# Minibinder variants against an HTH AsnC-type domain-containing protein

Target sequence (the HTH AsnC-type domain-containing protein, or possibly one domain of it): MRKIMSEDTLTPTDITLLTLLQQDARTTNQALAEAVNLSPSPCWRKVKKLEEDKVILGYHAALDRRKIGLGVMVFVRVSIDSHSEAQARRFEQEVMELENVVACYSIGGDADFLLQVVSRDLDAYAEFAMSVLRRLPGIKEMQSMFVLKEIKPFQTLPVSSPAAGRH

Starting minibinder, 75 residues: DDDDRRRRRIDIEPQLILTNDDDDEEDEAQLAVVKALFRAVFAIGKAALEQGDYNVQAELRLLVFDARRRRRRRR

The two are predicted to dock like this:
Amino acid sequence: MRKIMSEDTLTPTDITLLTLLQQDARTTNQALAEAVNLSPSPCWRKVKKLEEDKVILGYHAALDRRKIGLGVMVFVRVSIDSHSEAQARRFEQEVMELENVVACYSIGGDADFLLQVVSRDLDAYAEFAMSVLRRLPGIKEMQSMFVLKEIKPFQTLPVSSPAAGRH
Amino acid sequence: DDDDRRRRRIDIEPQLILTNDDDDEEDEAQLAVVKALFRAVFAIGKAALEQGDYNVQAELRLLVFDARRRRRRRR
Repeated sequence: MRKIMSEDTLTPTDITLLTLLQQDARTTNQALAEAVNLSPSPCWRKVKKLEEDKVILGYHAALDRRKIGLGVMVFVRVSIDSHSEAQARRFEQEVMELENVVACYSIGGDADFLLQVVSRDLDAYAEFAMSVLRRLPGIKEMQSMFVLKEIKPFQTLPVSSPAAGRH
Repeated sequence: DDDDRRRRRIDIEPQLILTNDDDDEEDEAQLAVVKALFRAVFAIGKAALEQGDYNVQAELRLLVFDARRRRRRRR
């Protein structure tokens, strides 16, 4: 069990910095420093340490997939016939190279994976499933679950958990 | 008021058995069937959702077998 104290946990300053950066990563160091009552130099060093410690993994633009032509999103449950770690690792390695697979999770028992796939349209997804996914190492089954509506797409992670409810 | 639709999953889970034998003509025929099924499954799911059927899931299950295995179809 992790202690909540400063050695193994985020400080209140860290939480504020992360919250602001998740809301707008273009927030200036000056604005961050003011929000946490630090001068710019120590504020910059705290953010840098969060980056060096891999608490902040990077910065990316959030895109609207439909406006960039990716009209279809599918979650795919995949089962493979894997009797060895080597076979499962081959599957994982090949999936890592697929641009249209934007996420892949091992979600359970023997070799069950959940893929998140984007494509231009349903026909393009069918072509991808048949020419690429079907040929993945050990593939036995693909269950395509079509996203019909994105009600709450991924946005930000709660930093003040378990003390959620900050306003 | 009939709210049972909000609690039911729509059962649109057809399955198709695919062969993995590099027969290009079979692959083209399978692709055409898969495209038709994906379109139907998606259209049914979208229509249900637009009518307020909240617990709709649209799924298609593809089973992949070696070249000697026959397709199994839902009848």

The site had two parts. Target residues Lys140 to Phe146 formed a strand that paired with the binder's backbone, chiefly at Leu60, Leu62 and Val64. Beside it, the binder's second helix lay across a helical surface running from target Leu122 to Arg135 and reached Leu148 and Lys149 in a loop. All structures, and all judgments of whether an edit strengthened, weakened or preserved binding, were computed rather than measured.

## 1. L63P

For the L63P variant, predicted binding showed a loss relative to the running best, then the starting design. Binder Leu63, in the pairing strand, had rested against target Glu141, which proline only grazed. Binder Arg61 also shifted its packing from Glu141 to target Gln143. Proline restricts the backbone and lacks an amide hydrogen, so it probably distorted the strand.

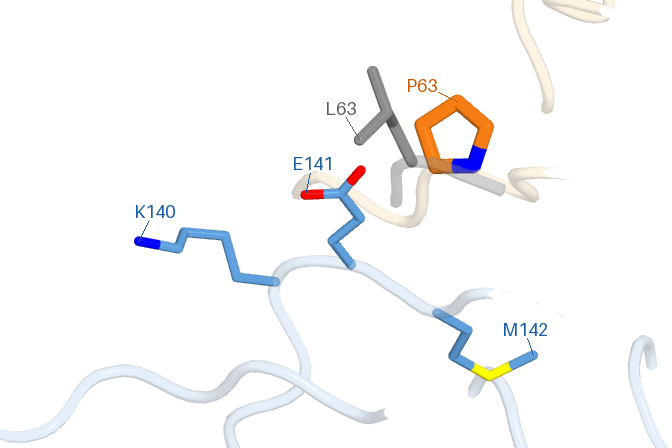
L63P near target Lys140, Glu141 and Met142, with the old side chain gray, the new one orange and target residues blue. In every panel, a dashed line is a polar contact in that particular model; the text goes by what most predictions agree on, which may be fewer bonds.

## 2. L18V

The L18V variant probably bound the target better, according to the prediction. Like leucine, valine at this binder strand position lay against target Met130 and Arg134. Binder Gln30 gained contact with Met130, while binder Val41 lost touch with target Phe146. The shorter, beta-branched side chain may have suited the strand and let the helix settle nearer Met130. L18V was carried forward.

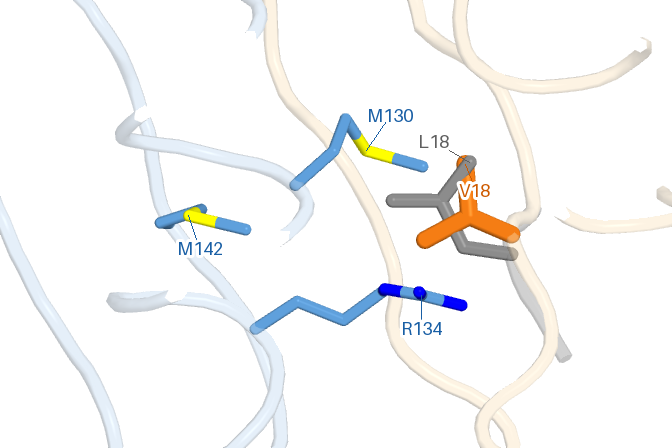
L18V with target Met130, Arg134 and Met142.

## 3. L63I

Introducing L63I into the binder kept its predicted affinity about level. Isoleucine only brushed target Lys140 and Glu141, giving up leucine's packing on Glu141. Since proline had also lost that packing and fared worse, a strand-compatible backbone seemed more important here than nonpolar contact. The running best kept Leu63.

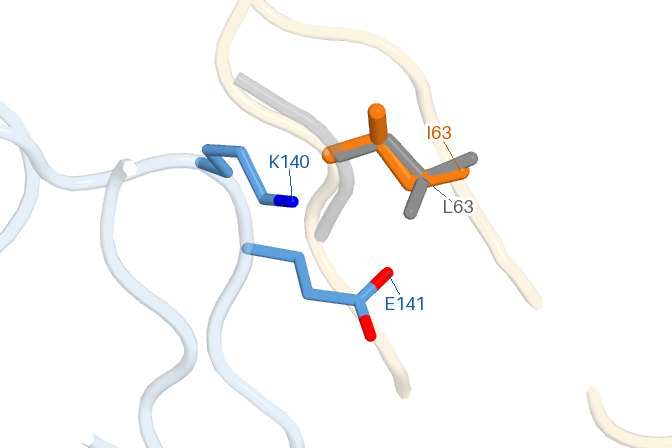
L63I beside target Lys140 and Glu141.

## 4. F38A and E59S

After F38A and E59S, the modelled interface was plausibly more stable. Phe38, on the binder's helix, had touched target Tyr125, Ala126, Ser144 and Phe146; alanine reached only Phe146. In a binder loop, Ser59 kept glutamate's contact with target Met145 but not its hydrogen bond to Gln143.

Binder Val41 and Leu60 both gained packing against Phe146, so removing the large ring may have relieved crowding. Neither edit was tested alone, and both were carried forward.

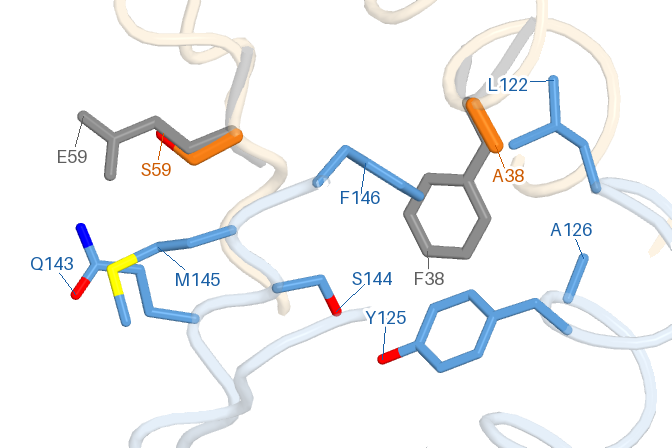
F38A and E59S with target residues including Tyr125, Ala126, Gln143, Met145 and Phe146.

## 5. F42N

Computed binding for the F42N variant was roughly at parity with the running best. Binder Phe42 had covered target Leu122, Phe146 and Leu148, whereas asparagine met only Leu122. Binder Lys46 lost its hydrogen bond to the Leu148 backbone, and binder Arg39 picked up contact with Leu122. The contacts did not clearly explain why so much nonpolar packing was dispensable. Phe42 stayed.

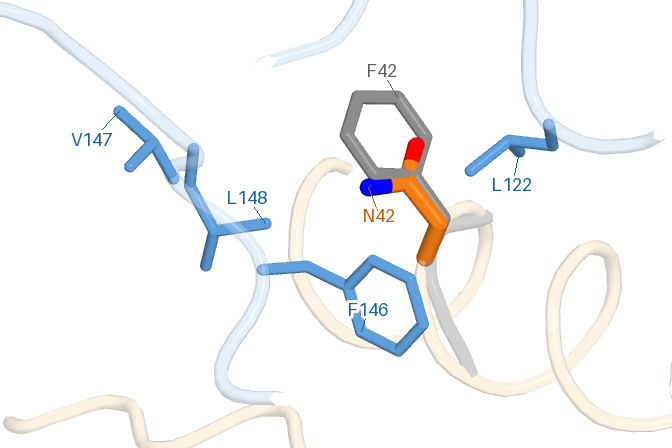
F42N among target Leu122, Phe146, Val147 and Leu148.

## 6. D22L

The D22L variant was predicted to bind about equally well. Asp22, in a binder loop, had formed a salt bridge with target Arg135, and leucine found no lasting partner. The bridge probably added little, perhaps because it was exposed to water and binder Asp27 also paired with that arginine. The edit was not kept.

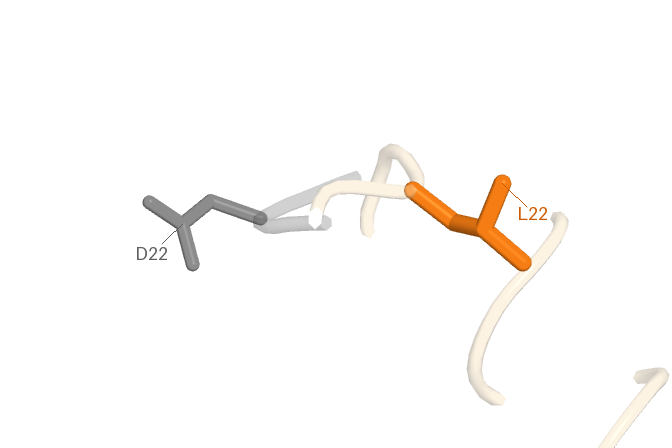
D22L, with the old binder laid onto the new pose and no target residue near enough to draw.

## 7. L37A and L63T

Introducing L37A and L63T raised the binder's predicted affinity. Neither leucine nor alanine at binder helix position 37 contacted the target consistently. Thr63 replaced leucine's packing on target Glu141 with a hydrogen bond, and binder Ser59 gained one to target Gln143. Meanwhile, binder Ala58 lost its backbone pairing with target Phe146 and its contact with Leu148, and binder Leu60 no longer packed against Phe146.

Threonine favors strands and offers a hydroxyl to a carboxylate, which could explain an advantage over isoleucine. An indirect effect of L37A could not be excluded. Both edits joined the running best.

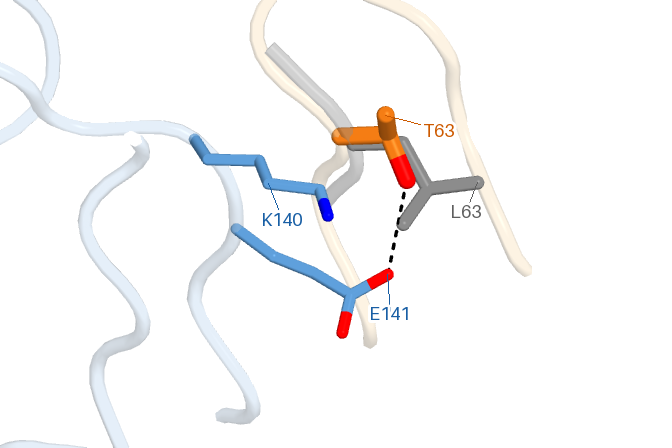
L63T next to target Lys140 and Glu141.

## 8. K46M

With K46M, the computed interface was plausibly as stable as before. Lys46, on the binder's helix, had donated a hydrogen bond to the backbone of target Leu148. Methionine could not do so but leaned against that leucine instead, apparently an even trade of polar for nonpolar contact. Lys46 was retained.

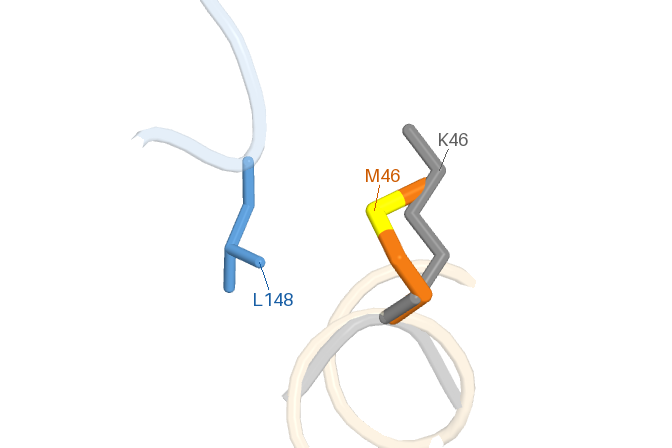
K46M beside target Leu148.

## 9. V41I

For V41I, predicted binding fell below the running best. Isoleucine touched target Phe146 as valine had, but other contacts rearranged. Binder Val18 left target Met130, while binder Leu16 moved against Met130 and Arg134. The hydrogen bonds from binder Glu13 to target Gln143 and from binder Thr19 to Arg134 disappeared. The extra carbon may have crowded a tight spot and displaced the binder strand carrying Val18. Val41 stayed.

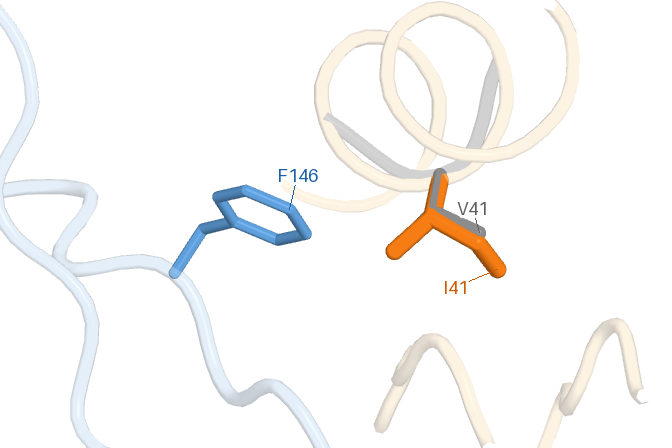
V41I against target Phe146.

## 10. L49F

The L49F variant probably bound about as well as the running best in the model. Phenylalanine, late in the binder's second helix, met the same target residues as leucine, Leu148 and Lys149, while binder Ser59 lost contact with target Met145. There seemed to be room for a ring but no reward for it. The edit was dropped.

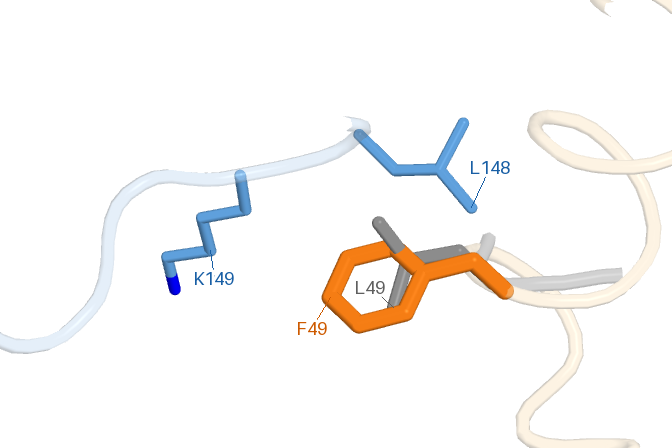
L49F with target Leu148 and Lys149.

## 11. L60R and R69G

Introducing L60R and R69G lowered predicted affinity sharply. Binder Leu60 had paired through its backbone with target Ser144, and Arg69, in the binder's third helix, had formed a salt bridge with target Asp81. The variant could not be placed reliably on the target, so its contacts were unknown. Arginine may have forced a charge into nonpolar surroundings, or glycine may have loosened the helix. Neither edit was kept.

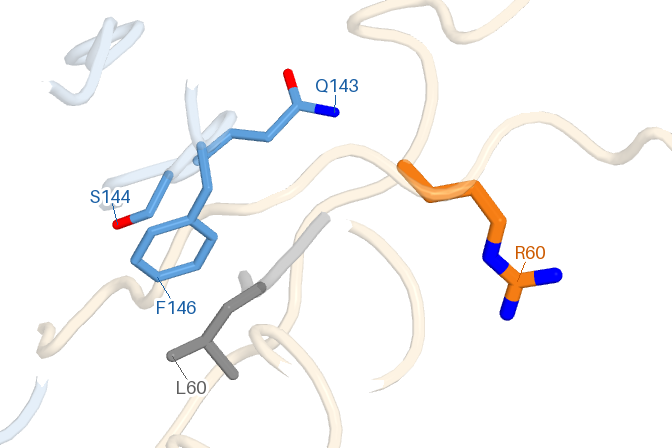
L60R near target Gln143, Ser144 and Phe146, with the variant laid onto the earlier design's pose.

## 12. S59Q

The modelled interface after S59Q was plausibly less stable. Binder Ser59 had hydrogen-bonded to target Gln143 and rested on Met145, whereas glutamine only skimmed these residues and Ser144. Much as with V41I, binder Leu16 took over from Val18 at target Met130, and binder Glu13 and Thr19 lost their hydrogen bonds. A short side chain appeared to fit better in this design, although the similarly long glutamate had reached Gln143 earlier. Ser59 stayed.

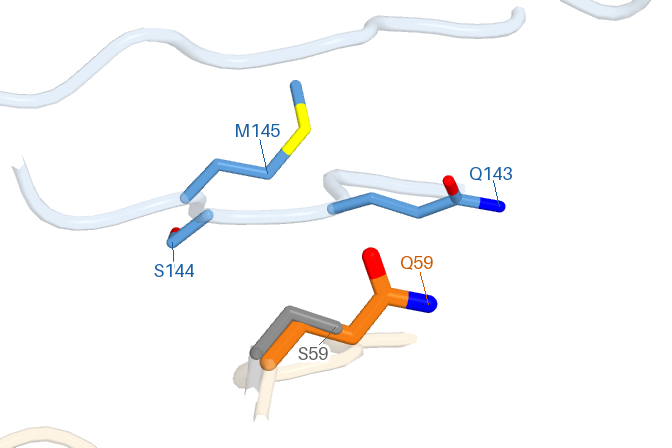
S59Q alongside target Gln143, Ser144 and Met145.

## 13. T19I and R69A

The variant with T19I and R69A was close to parity with the running best in predicted binding. Binder position 19 held target Arg134 through a backbone hydrogen bond, which isoleucine preserved. Ala69 gave up the salt bridge to target Asp81 and made no stable replacement. Losing that bridge was therefore unlikely to explain the large drop in variant 11. Neither edit was adopted.

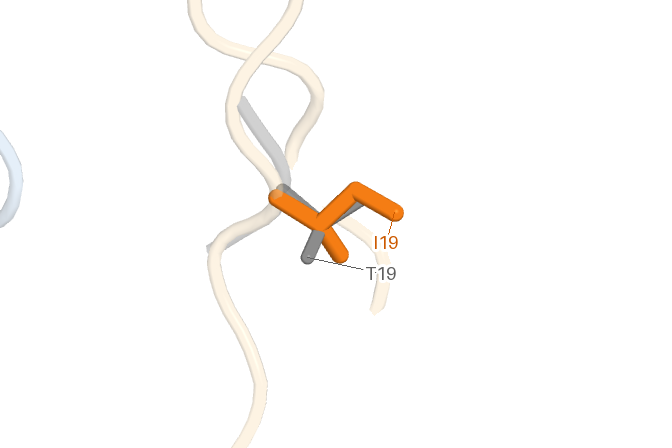
T19I, with no target residue close enough to be drawn.

## 14. F42E

The F42E variant probably bound worse, by computation. Like asparagine, glutamate kept only target Leu122 of the residues Phe42 had covered, and binder Lys46 again lost its bond to the Leu148 backbone. This time, hydrogen bonds from binder Asn20 to target Arg134 and from binder Thr63 to target Glu141 also went. Because neutral asparagine had been tolerated, the likely problem was a negative charge beside a nonpolar patch. Phe42 remained.

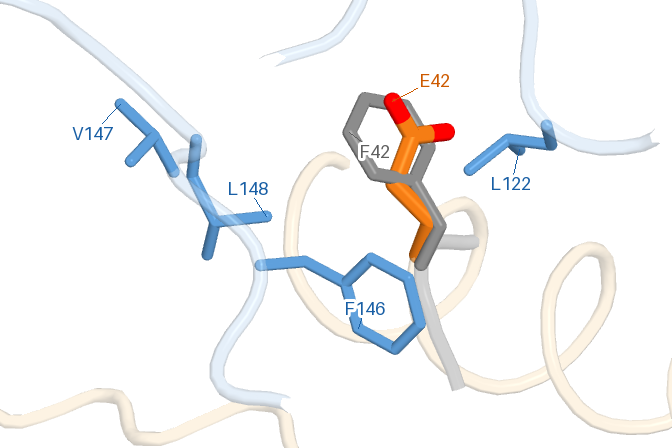
F42E facing target Leu122, Phe146, Val147 and Leu148.

## 15. R61M

Introducing R61M left predicted affinity about the same. Methionine preserved binder Arg61's packing across target Glu141 and Gln143 but lost the salt bridge to Glu141. The hydrogen bonds of binder Ser59 and Thr63 also vanished. A long side chain lying over the target strand may have been enough, with these polar contacts individually adding little. Arg61 was kept.

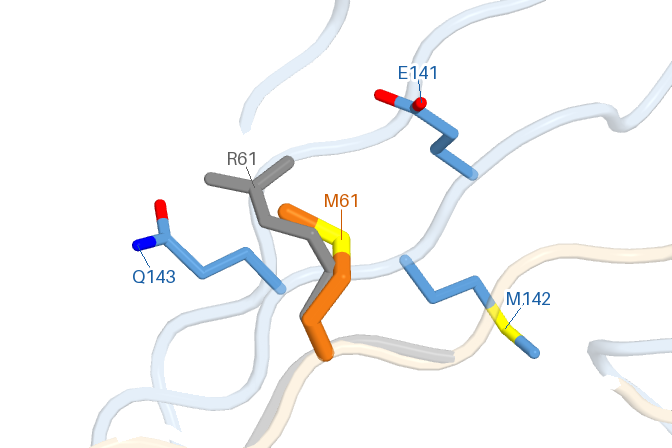
R61M over target Glu141, Met142 and Gln143.

## 16. A29R and R69A

After A29R and R69A, the predicted interface was plausibly as stable as before. Binder helix position 29 had no persistent target contact as either alanine or arginine. Ala69 again gave up the bridge to target Asp81 at no evident cost. Neither edit was carried forward.

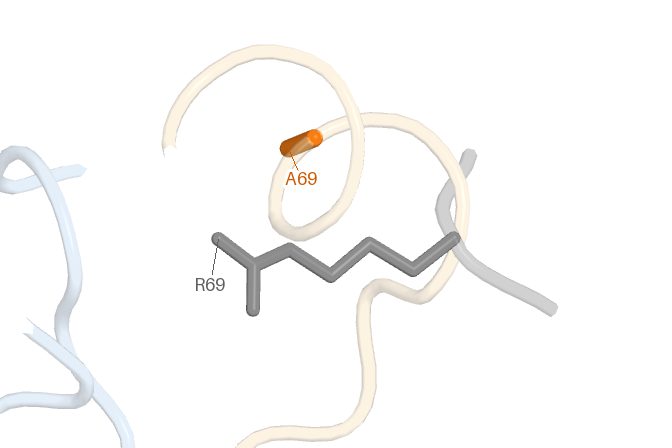
R69A, with the old binder laid onto the new pose and no target residue within drawing range.

## The best design and what the target favored

The best design was variant 7, carrying L18V, L37A, F38A, E59S and L63T. It was predicted to bind far better than the start, and its interface was modelled with confidence.

Final sequence: DDDDRRRRRIDIEPQLIVTNDDDDEEDEAQLAVVKAAARAVFAIGKAALEQGDYNVQASLRLTVFDARRRRRRRR

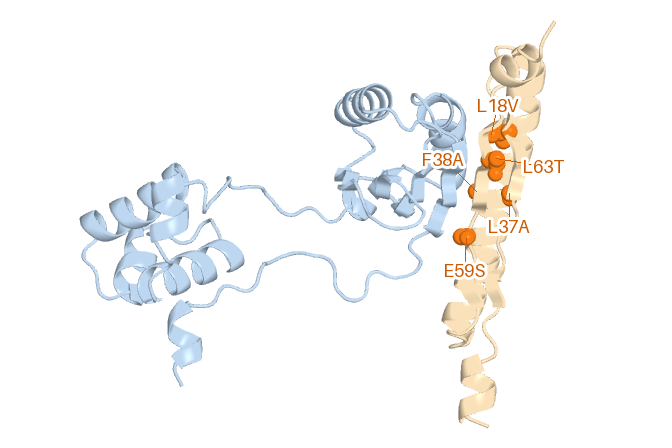
The whole final complex, with the target pale blue, the binder pale orange and side chains that differ from the start as orange spheres.

The predictions favored an intact strand, with binder Leu60, Leu62 and Val64 pairing with target Ser144, Met142 and Lys140. Along it, the best design had short hydroxyl side chains: Ser59 facing target Gln143 and Thr63 facing Glu141. Both arrived in paired edits, so their separate contributions remained uncertain. Binder position 61 accepted either arginine or methionine.

Compact nonpolar side chains were favored at binder position 18 against target Met130 and Arg134, and at 41 and possibly 38 against Phe146. Binder Leu31 and Val34 covered target Ala126 and Met130, while binder Asp27, Lys35 and Arg39 paired with target Arg134 and Arg135, Glu127, and Asp123, respectively. These positions and 62 and 64 were never varied. Binder position 42 tolerated either neutral residue tried, positions 46 and 49 were permissive, and the salt bridges from 22 and 69 appeared optional.

The predictions argued against proline at binder position 63, added bulk at 41, glutamine at 59, a negative charge at 42 and, most strongly, L60R combined with R69G.